Target, 50S ribosomal protein L14e from Nitrososphaerota: MAEVGRIVVKVAGRDAGLKGVVVNVVGGNRVLVTGPPSLTGLRRRAVNILHILPTQYKIEVKRDASDAEVVKALEESGLIDYMKRRAEISRW

Starting binder, a nanobody numbered sequentially along its chain: QLQLVESGGGLVQAGGSMRLSCAASRNIGGLLIGWHRQAPGKQRELVAKIFKEYSLEADSVKGRFTISRDNTKNTVYLQMNSLKVEDTAVYYCAAMGPGGDWKYWGQGTQVTVSS

Predicted structure:
């Protein structure tokens, strides 16, 4: 489920396993996601929903919340350490 | 090379259940795996996807289909409940490649739901 405030996992590319927060829903099956980069390494970027999966966690942020606002919301929700954990990267 | 083999398809009556299996030739624990289907005259569509403990089913099958994996067997499953005639299709297992596209495909298994 790709909604604002949803914590998601990247599942493809060099960023596979890194977590981010959805901050906007954009057209073309894309959502705007930030780690933020200072926390998880994911820069704020539009990503294809095919390349993410939702986690059970959602935080309260407004649409297009800044990286600082996202970090504050994650702190208030107790999810900073959760965000930092990266899923194992497949080797080819 | 990764090889994927689907099994478990067949004929089932509407309202019934069926479980599909996707066996991989090697460890797929760090890969995105998806079940897709293609009904006659329609485009192939993603039905469900799974990566590690994270999964998502398409809205068209949500609440009826569940994707899962067995961590000990390199196998991904699609449990299909409350089957409808509209679910009739060839079902394909696929794995995502490094470029972010579905690269590895099985040959498919036919599911036919009769009324």

The target site includes strand residues V9, I52, L53 and P54, the loop segments V11 to G13 and I49 to H51, and the tail from A87 to W92. All structures and binding outcomes here are computed by a model; none is measured.

What does L56D do in the binder's CDR2?

Prediction: It comes out behind the starting design. Leucine rests against target P54, whereas with aspartate the binder adopts a different pose, placing this residue by target W92. A short, charged side chain probably suits the nonpolar proline ring less well.

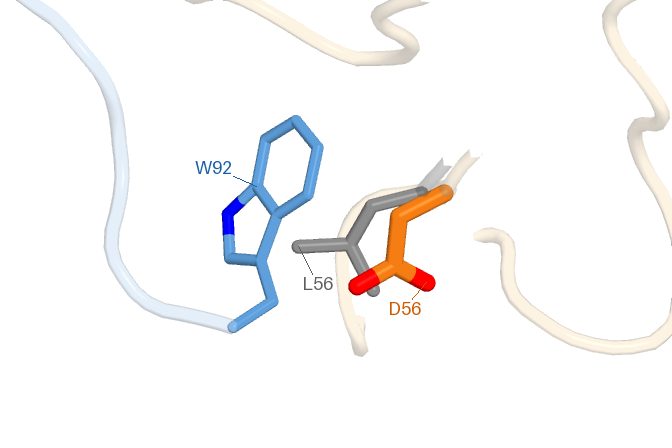
L56D near target W92, with the old binder laid onto the new pose (old side chain gray, new orange, target blue). Here and below, any dashes link polar atoms that lie close in one sampled model; the discussion ignores those that don't recur across predictions.

How does G30T+L56R+W102R fare?

Prediction: It falls far behind, with no reliable pose. Binder G30 only grazed the target's tail, but L56 and W102 covered target P54 and L50. Putting charges on both nonpolar contacts may be responsible, though no swap is isolated.

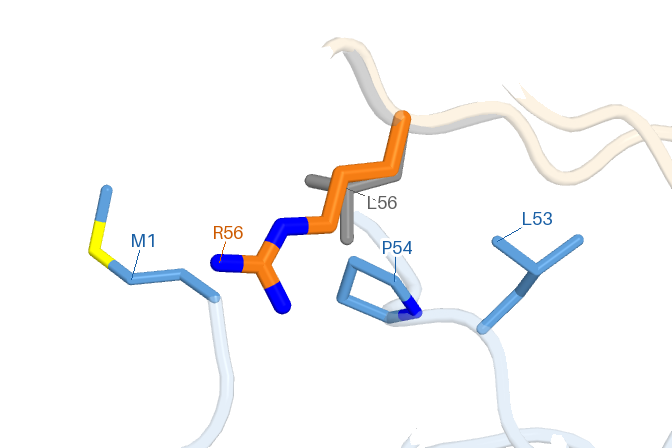
L56R laid onto the earlier pose, beside target M1, L53 and P54.

What follows from L32I+K49L?

Prediction: The pair is predicted to destabilize the complex greatly, and the binder's placement becomes uncertain. Binder L32 touched target V11, while K49 in CDR2 hydrogen-bonded to the backbone of target I49, L50 and I52. Leucine's side chain cannot donate those bonds, which is likely the larger loss.

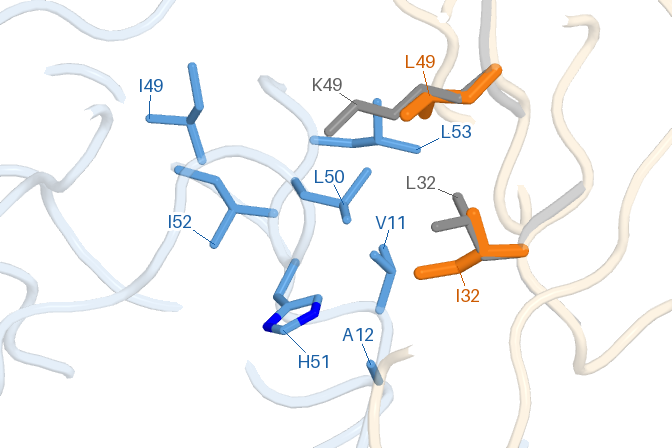
L32I+K49L on the earlier pose, with target V11 and I49 to L53.

What about G30Y+L56E+Y104N?

Prediction: This mutant ends up far behind and finds no dependable pose. The binder gives up side chains that lay against target P54 and W92, and gains a bulky ring near the target's tail. Any of these changes could contribute.

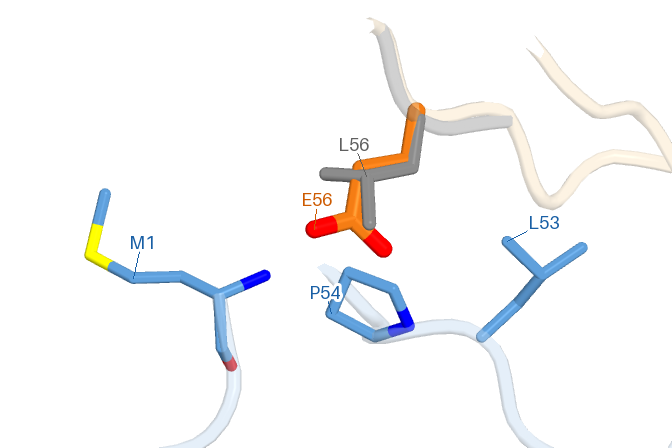
L56E on the earlier pose, near target M1, L53 and P54.

Does P98R in CDR3 change anything?

Prediction: It comes out about level and is not kept. Proline only brushed target G13, and arginine finds no lasting partner. Binder Y104 also loses touch with target W92, at little apparent cost.

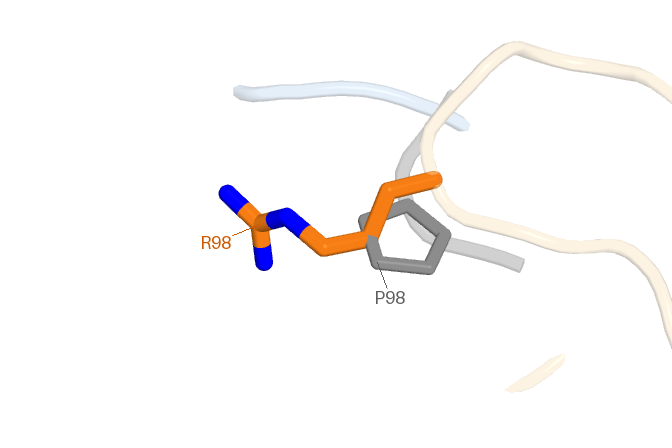
P98R, with no target residue close enough to draw.

Where does S55T+W102F land?

Prediction: It lands behind the starting design. Binder position 55 skims target L53 and P54 either way, while the smaller ring at 102 scarcely reaches target L50. Elsewhere, binder K52 leaves target A87 and binder L2 meets target W92, so the cause is unclear.

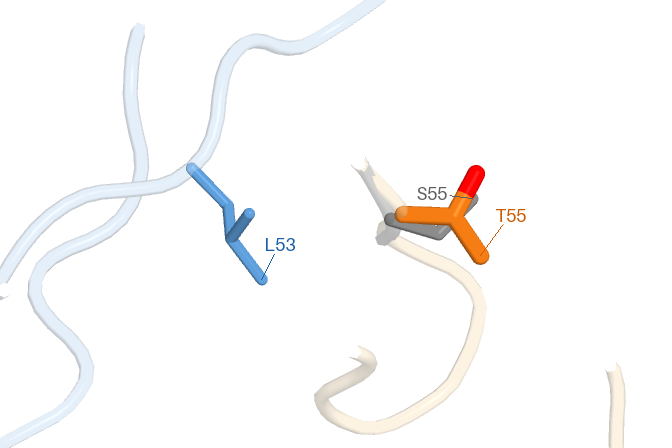
S55T beside target L53.

What is the effect of L31V+K52L?

Prediction: The mutant comes out ahead and becomes the best design so far. In CDR2, leucine keeps lysine's contact with target A87 but drops E88. In CDR1, valine loses the hold on target S90 and W92, and binder F51 also parts from target V9. Leucine may suit the nonpolar alanine, but these lost contacts do not explain the gain.

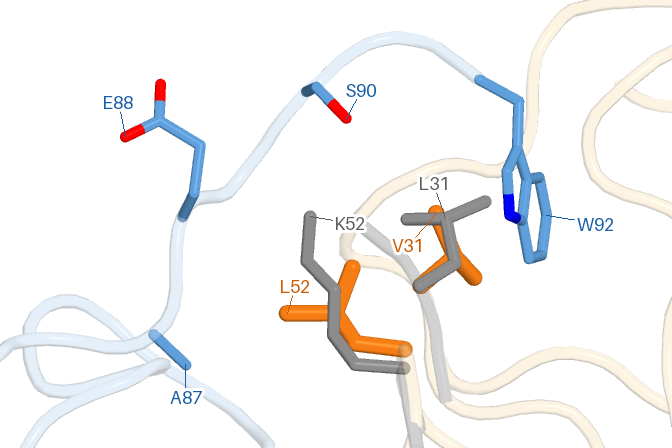
L31V+K52L with target A87, E88, S90 and W92.

On that background, how does G29A+F51L+W102F do?

Prediction: It is predicted to stabilize the complex, and all three swaps carry forward. Binder F51 touched only target V11; leucine also reaches L53 and I89, perhaps fitting this hydrophobic patch better than a flat ring. Binder G30 gains a backbone hydrogen bond with target S90, while binder A29 and F102 make little contact. The credit belongs to the combination.

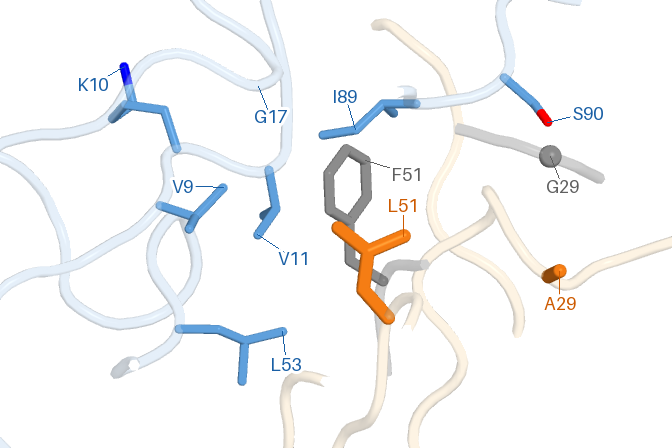
G29A+F51L among target V11, L53, I89 and S90.

What happens with V31Y+Y54F+P98M?

Prediction: It trails the best design so far. In that design, binder V31 touches target W92 and binder P98 shares a backbone hydrogen bond with target G13. Both interactions fade, as do other contacts with target W92 and A87. Binder F54 keeps all of tyrosine's packing partners, so the other swaps seem likelier causes.

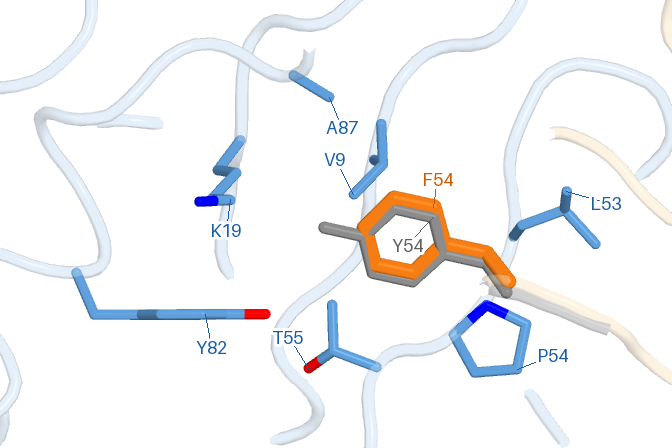
Y54F against target V9, L53 and T55.

How does the complex respond to L51D?

Prediction: Strong destabilization is expected, and no trustworthy pose emerges. Leucine sat among target V11, L53 and I89. Aspartate would probably have to shed water there with nothing to compensate its charge.

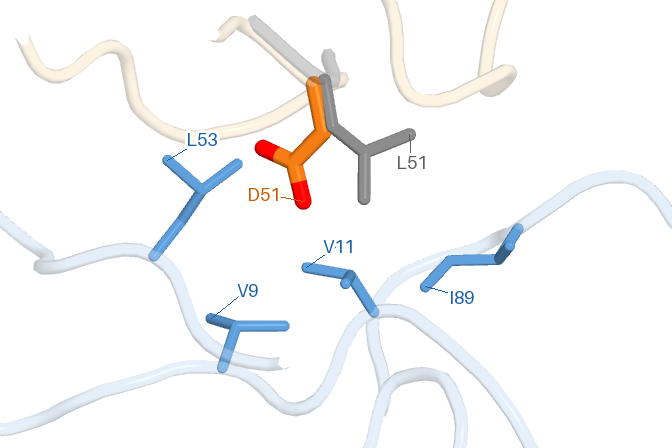
L51D on the earlier pose, amid target V9, V11, L53 and I89.

What does R26Q+G100Y bring?

Prediction: It comes out behind. Binder position 26 hardly meets target W92 in either form. In CDR3, glycine's backbone hydrogen bond to target H51 gives way to a tyrosine that bonds to the backbone of target A12 and lies against A12, G13 and H51. However, binder M96 loses target L50 and H51, which may outweigh the additions.

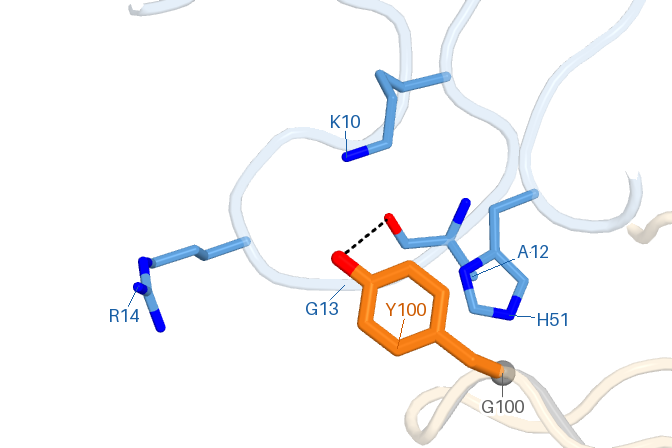
G100Y near target A12, G13 and H51.

What does P98R do in the best design so far?

Prediction: The two finish roughly even, and proline stays. Arginine loses the backbone bond to target G13 and brings its positive charge near target R91. Both changes look unfavorable, so the contacts do not account for the tie.

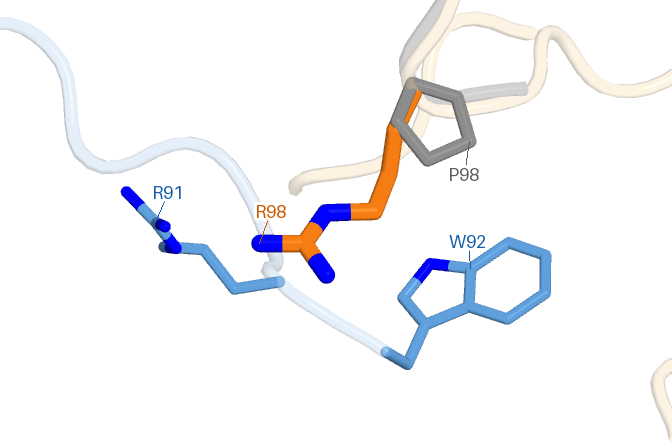
P98R beside target R91 and W92.

How does M96I in CDR3 compare?

Prediction: It drops far behind. Methionine lies against target L50 and H51, whereas isoleucine merely grazes target A12 and W92. Both are hydrophobic, which suggests that methionine's long, flexible, unbranched shape is what matters.

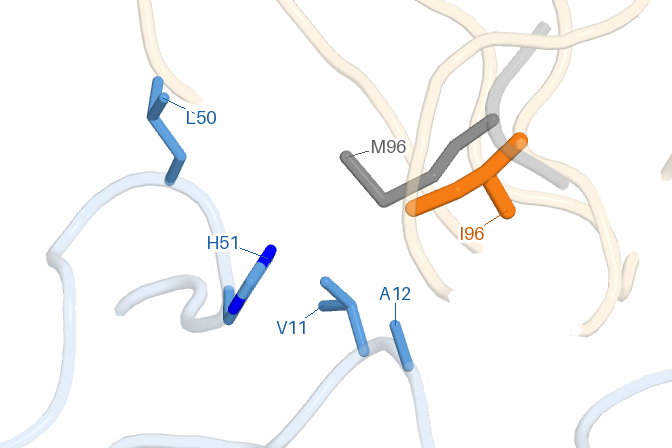
M96I with target V11, A12, L50 and H51.

And Y54T in CDR2?

Prediction: This swap is predicted to destabilize the complex severely. Tyrosine spans target V9, L53 and T55, but threonine reaches only L53. Binder K49 also loses its bond to the backbone of target L50, so the ring may both cover the strand surface and steady its neighbors.

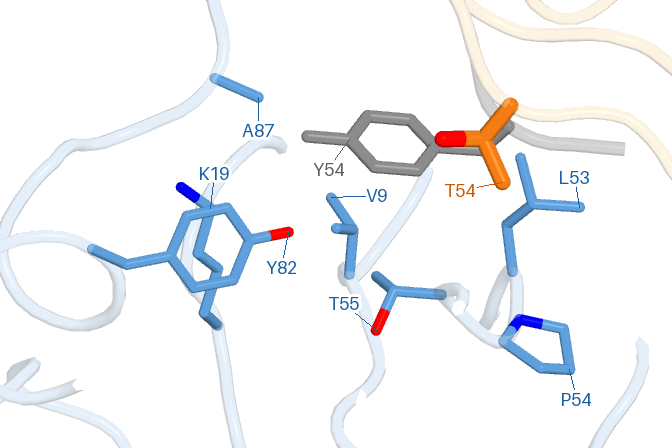
Y54T facing target V9, L53 and T55.

What comes of S55L+M96I?

Prediction: The mutant finishes far behind. Binder position 55 stays at the fringe of target L53 and P54, and isoleucine again misses target L50 and H51. Given its effect alone, M96I is probably enough to explain this.

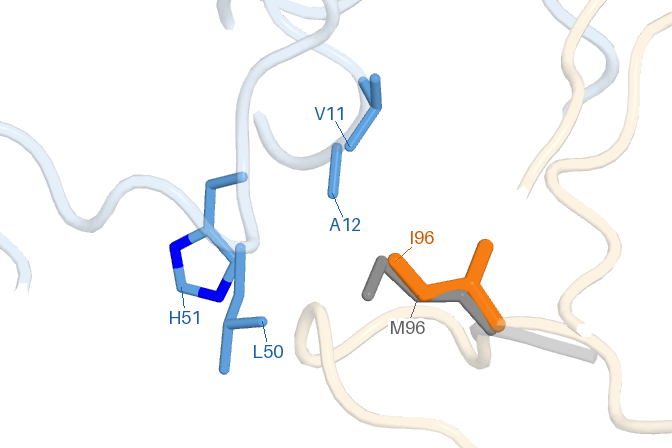
M96I in the double mutant, near target A12, L50 and H51.

Where does R26Y+M96W stand?

Prediction: It is behind by a wide margin. Binder Y26 has no steady partner, and tryptophan settles against target A12 instead of L50 and H51. Binder G100 also loses its backbone bond to target H51, suggesting that the large ring fits poorly in methionine's place.

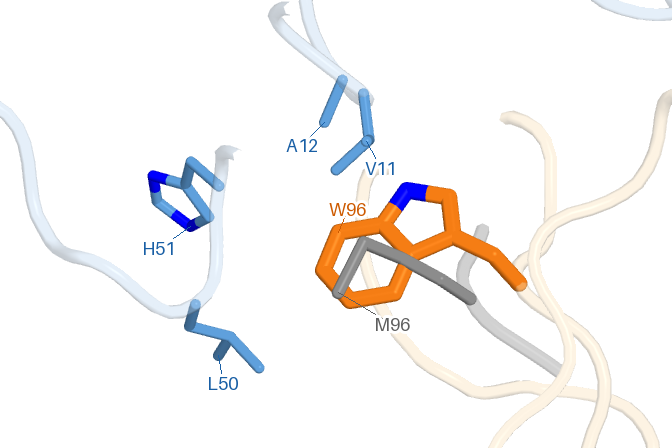
M96W beside target V11, A12, L50 and H51.

What if the swap is G100L?

Prediction: It is predicted to destabilize the complex. Leucine keeps the backbone bond to target H51 and adds contacts with A12, G13 and H51. Yet binder L52, L56 and A95 lose target A87, M1 and W92, respectively. Added bulk here may shift the rest of the interface.

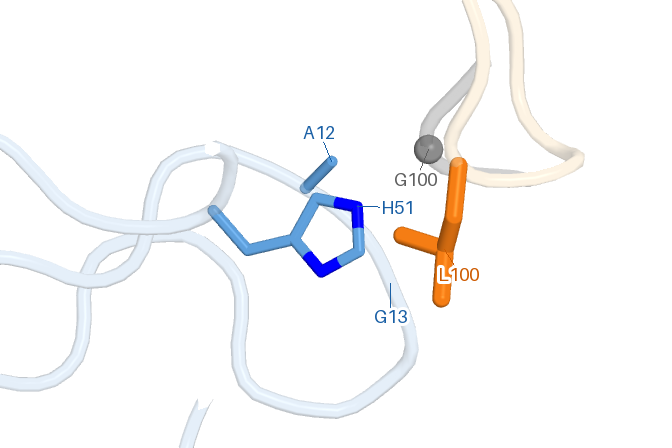
G100L with target A12, G13 and H51.

How does G97R in CDR3 turn out?

Prediction: It comes out ahead and is kept. Glycine had no lasting contact, while arginine lies against target W92 and hydrogen-bonds to its backbone. Binder P98 also gains contact with target R91. Arginine's long stem and hydrogen-donating tip plausibly suit this end of the target chain.

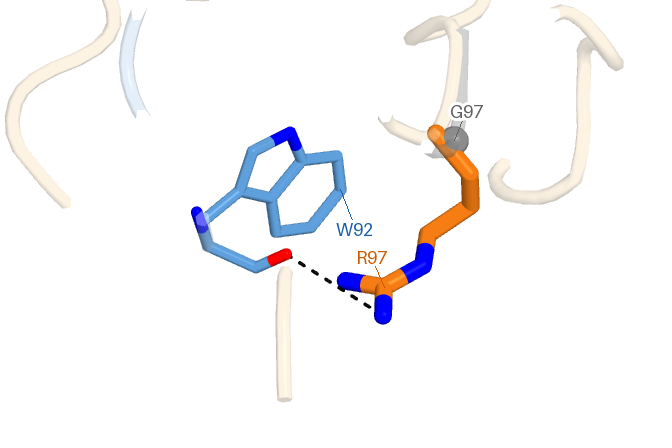
G97R beside target W92.

The best design overall carries G29A+L31V+F51L+K52L+G97R+W102F. It comes out far ahead of the start in the prediction, with a confidently modelled interface.

Its sequence: QLQLVESGGGLVQAGGSMRLSCAASRNIAGVLIGWHRQAPGKQRELVAKILLEYSLEADSVKGRFTISRDNTKNTVYLQMNSLKVEDTAVYYCAAMRPGGDFKYWGQGTQVTVSS

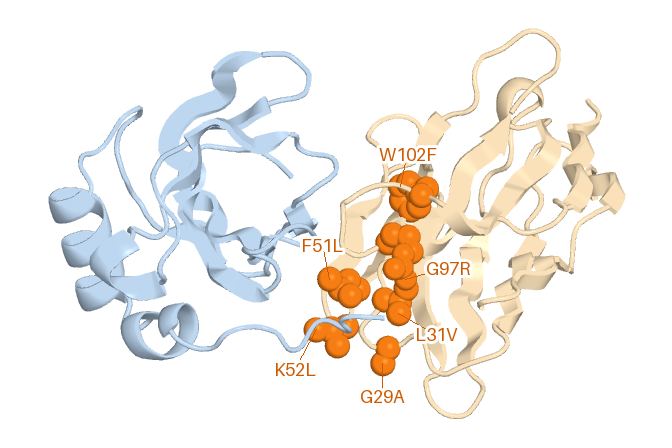
The final complex, with the target pale blue, the binder pale orange and side chains that differ from the start as orange spheres.

Against this target, the predictions favor closely fitted nonpolar side chains together with hydrogen bonds to the target's backbone. In the binder's CDR2, that means lysine at 49 to bond with target I49, L50 and I52, and an aromatic ring at 54 across target V9, L53 and T55. Leucines at binder positions 51, 52 and 56 cover target V11 and I89, A87, and P54, respectively, although the gains at 51 and 52 come only in combinations.

In CDR3, they favor a flexible methionine at 96 against target L50 and H51, arginine at 97 against target W92, and a small glycine at 100 beside target H51. CDR1 helps hold the target's tail, including through the backbone bond from binder G30 to target S90. Binder position 98 accepts either proline or arginine.

The predictions argue against charged residues at binder positions 51 and 56, a small side chain at 54, branching or a bulky ring at 96, extra bulk at 100 and, probably, removing the lysine at 49. They also caution against adding contacts at one position when established ones elsewhere are lost in exchange.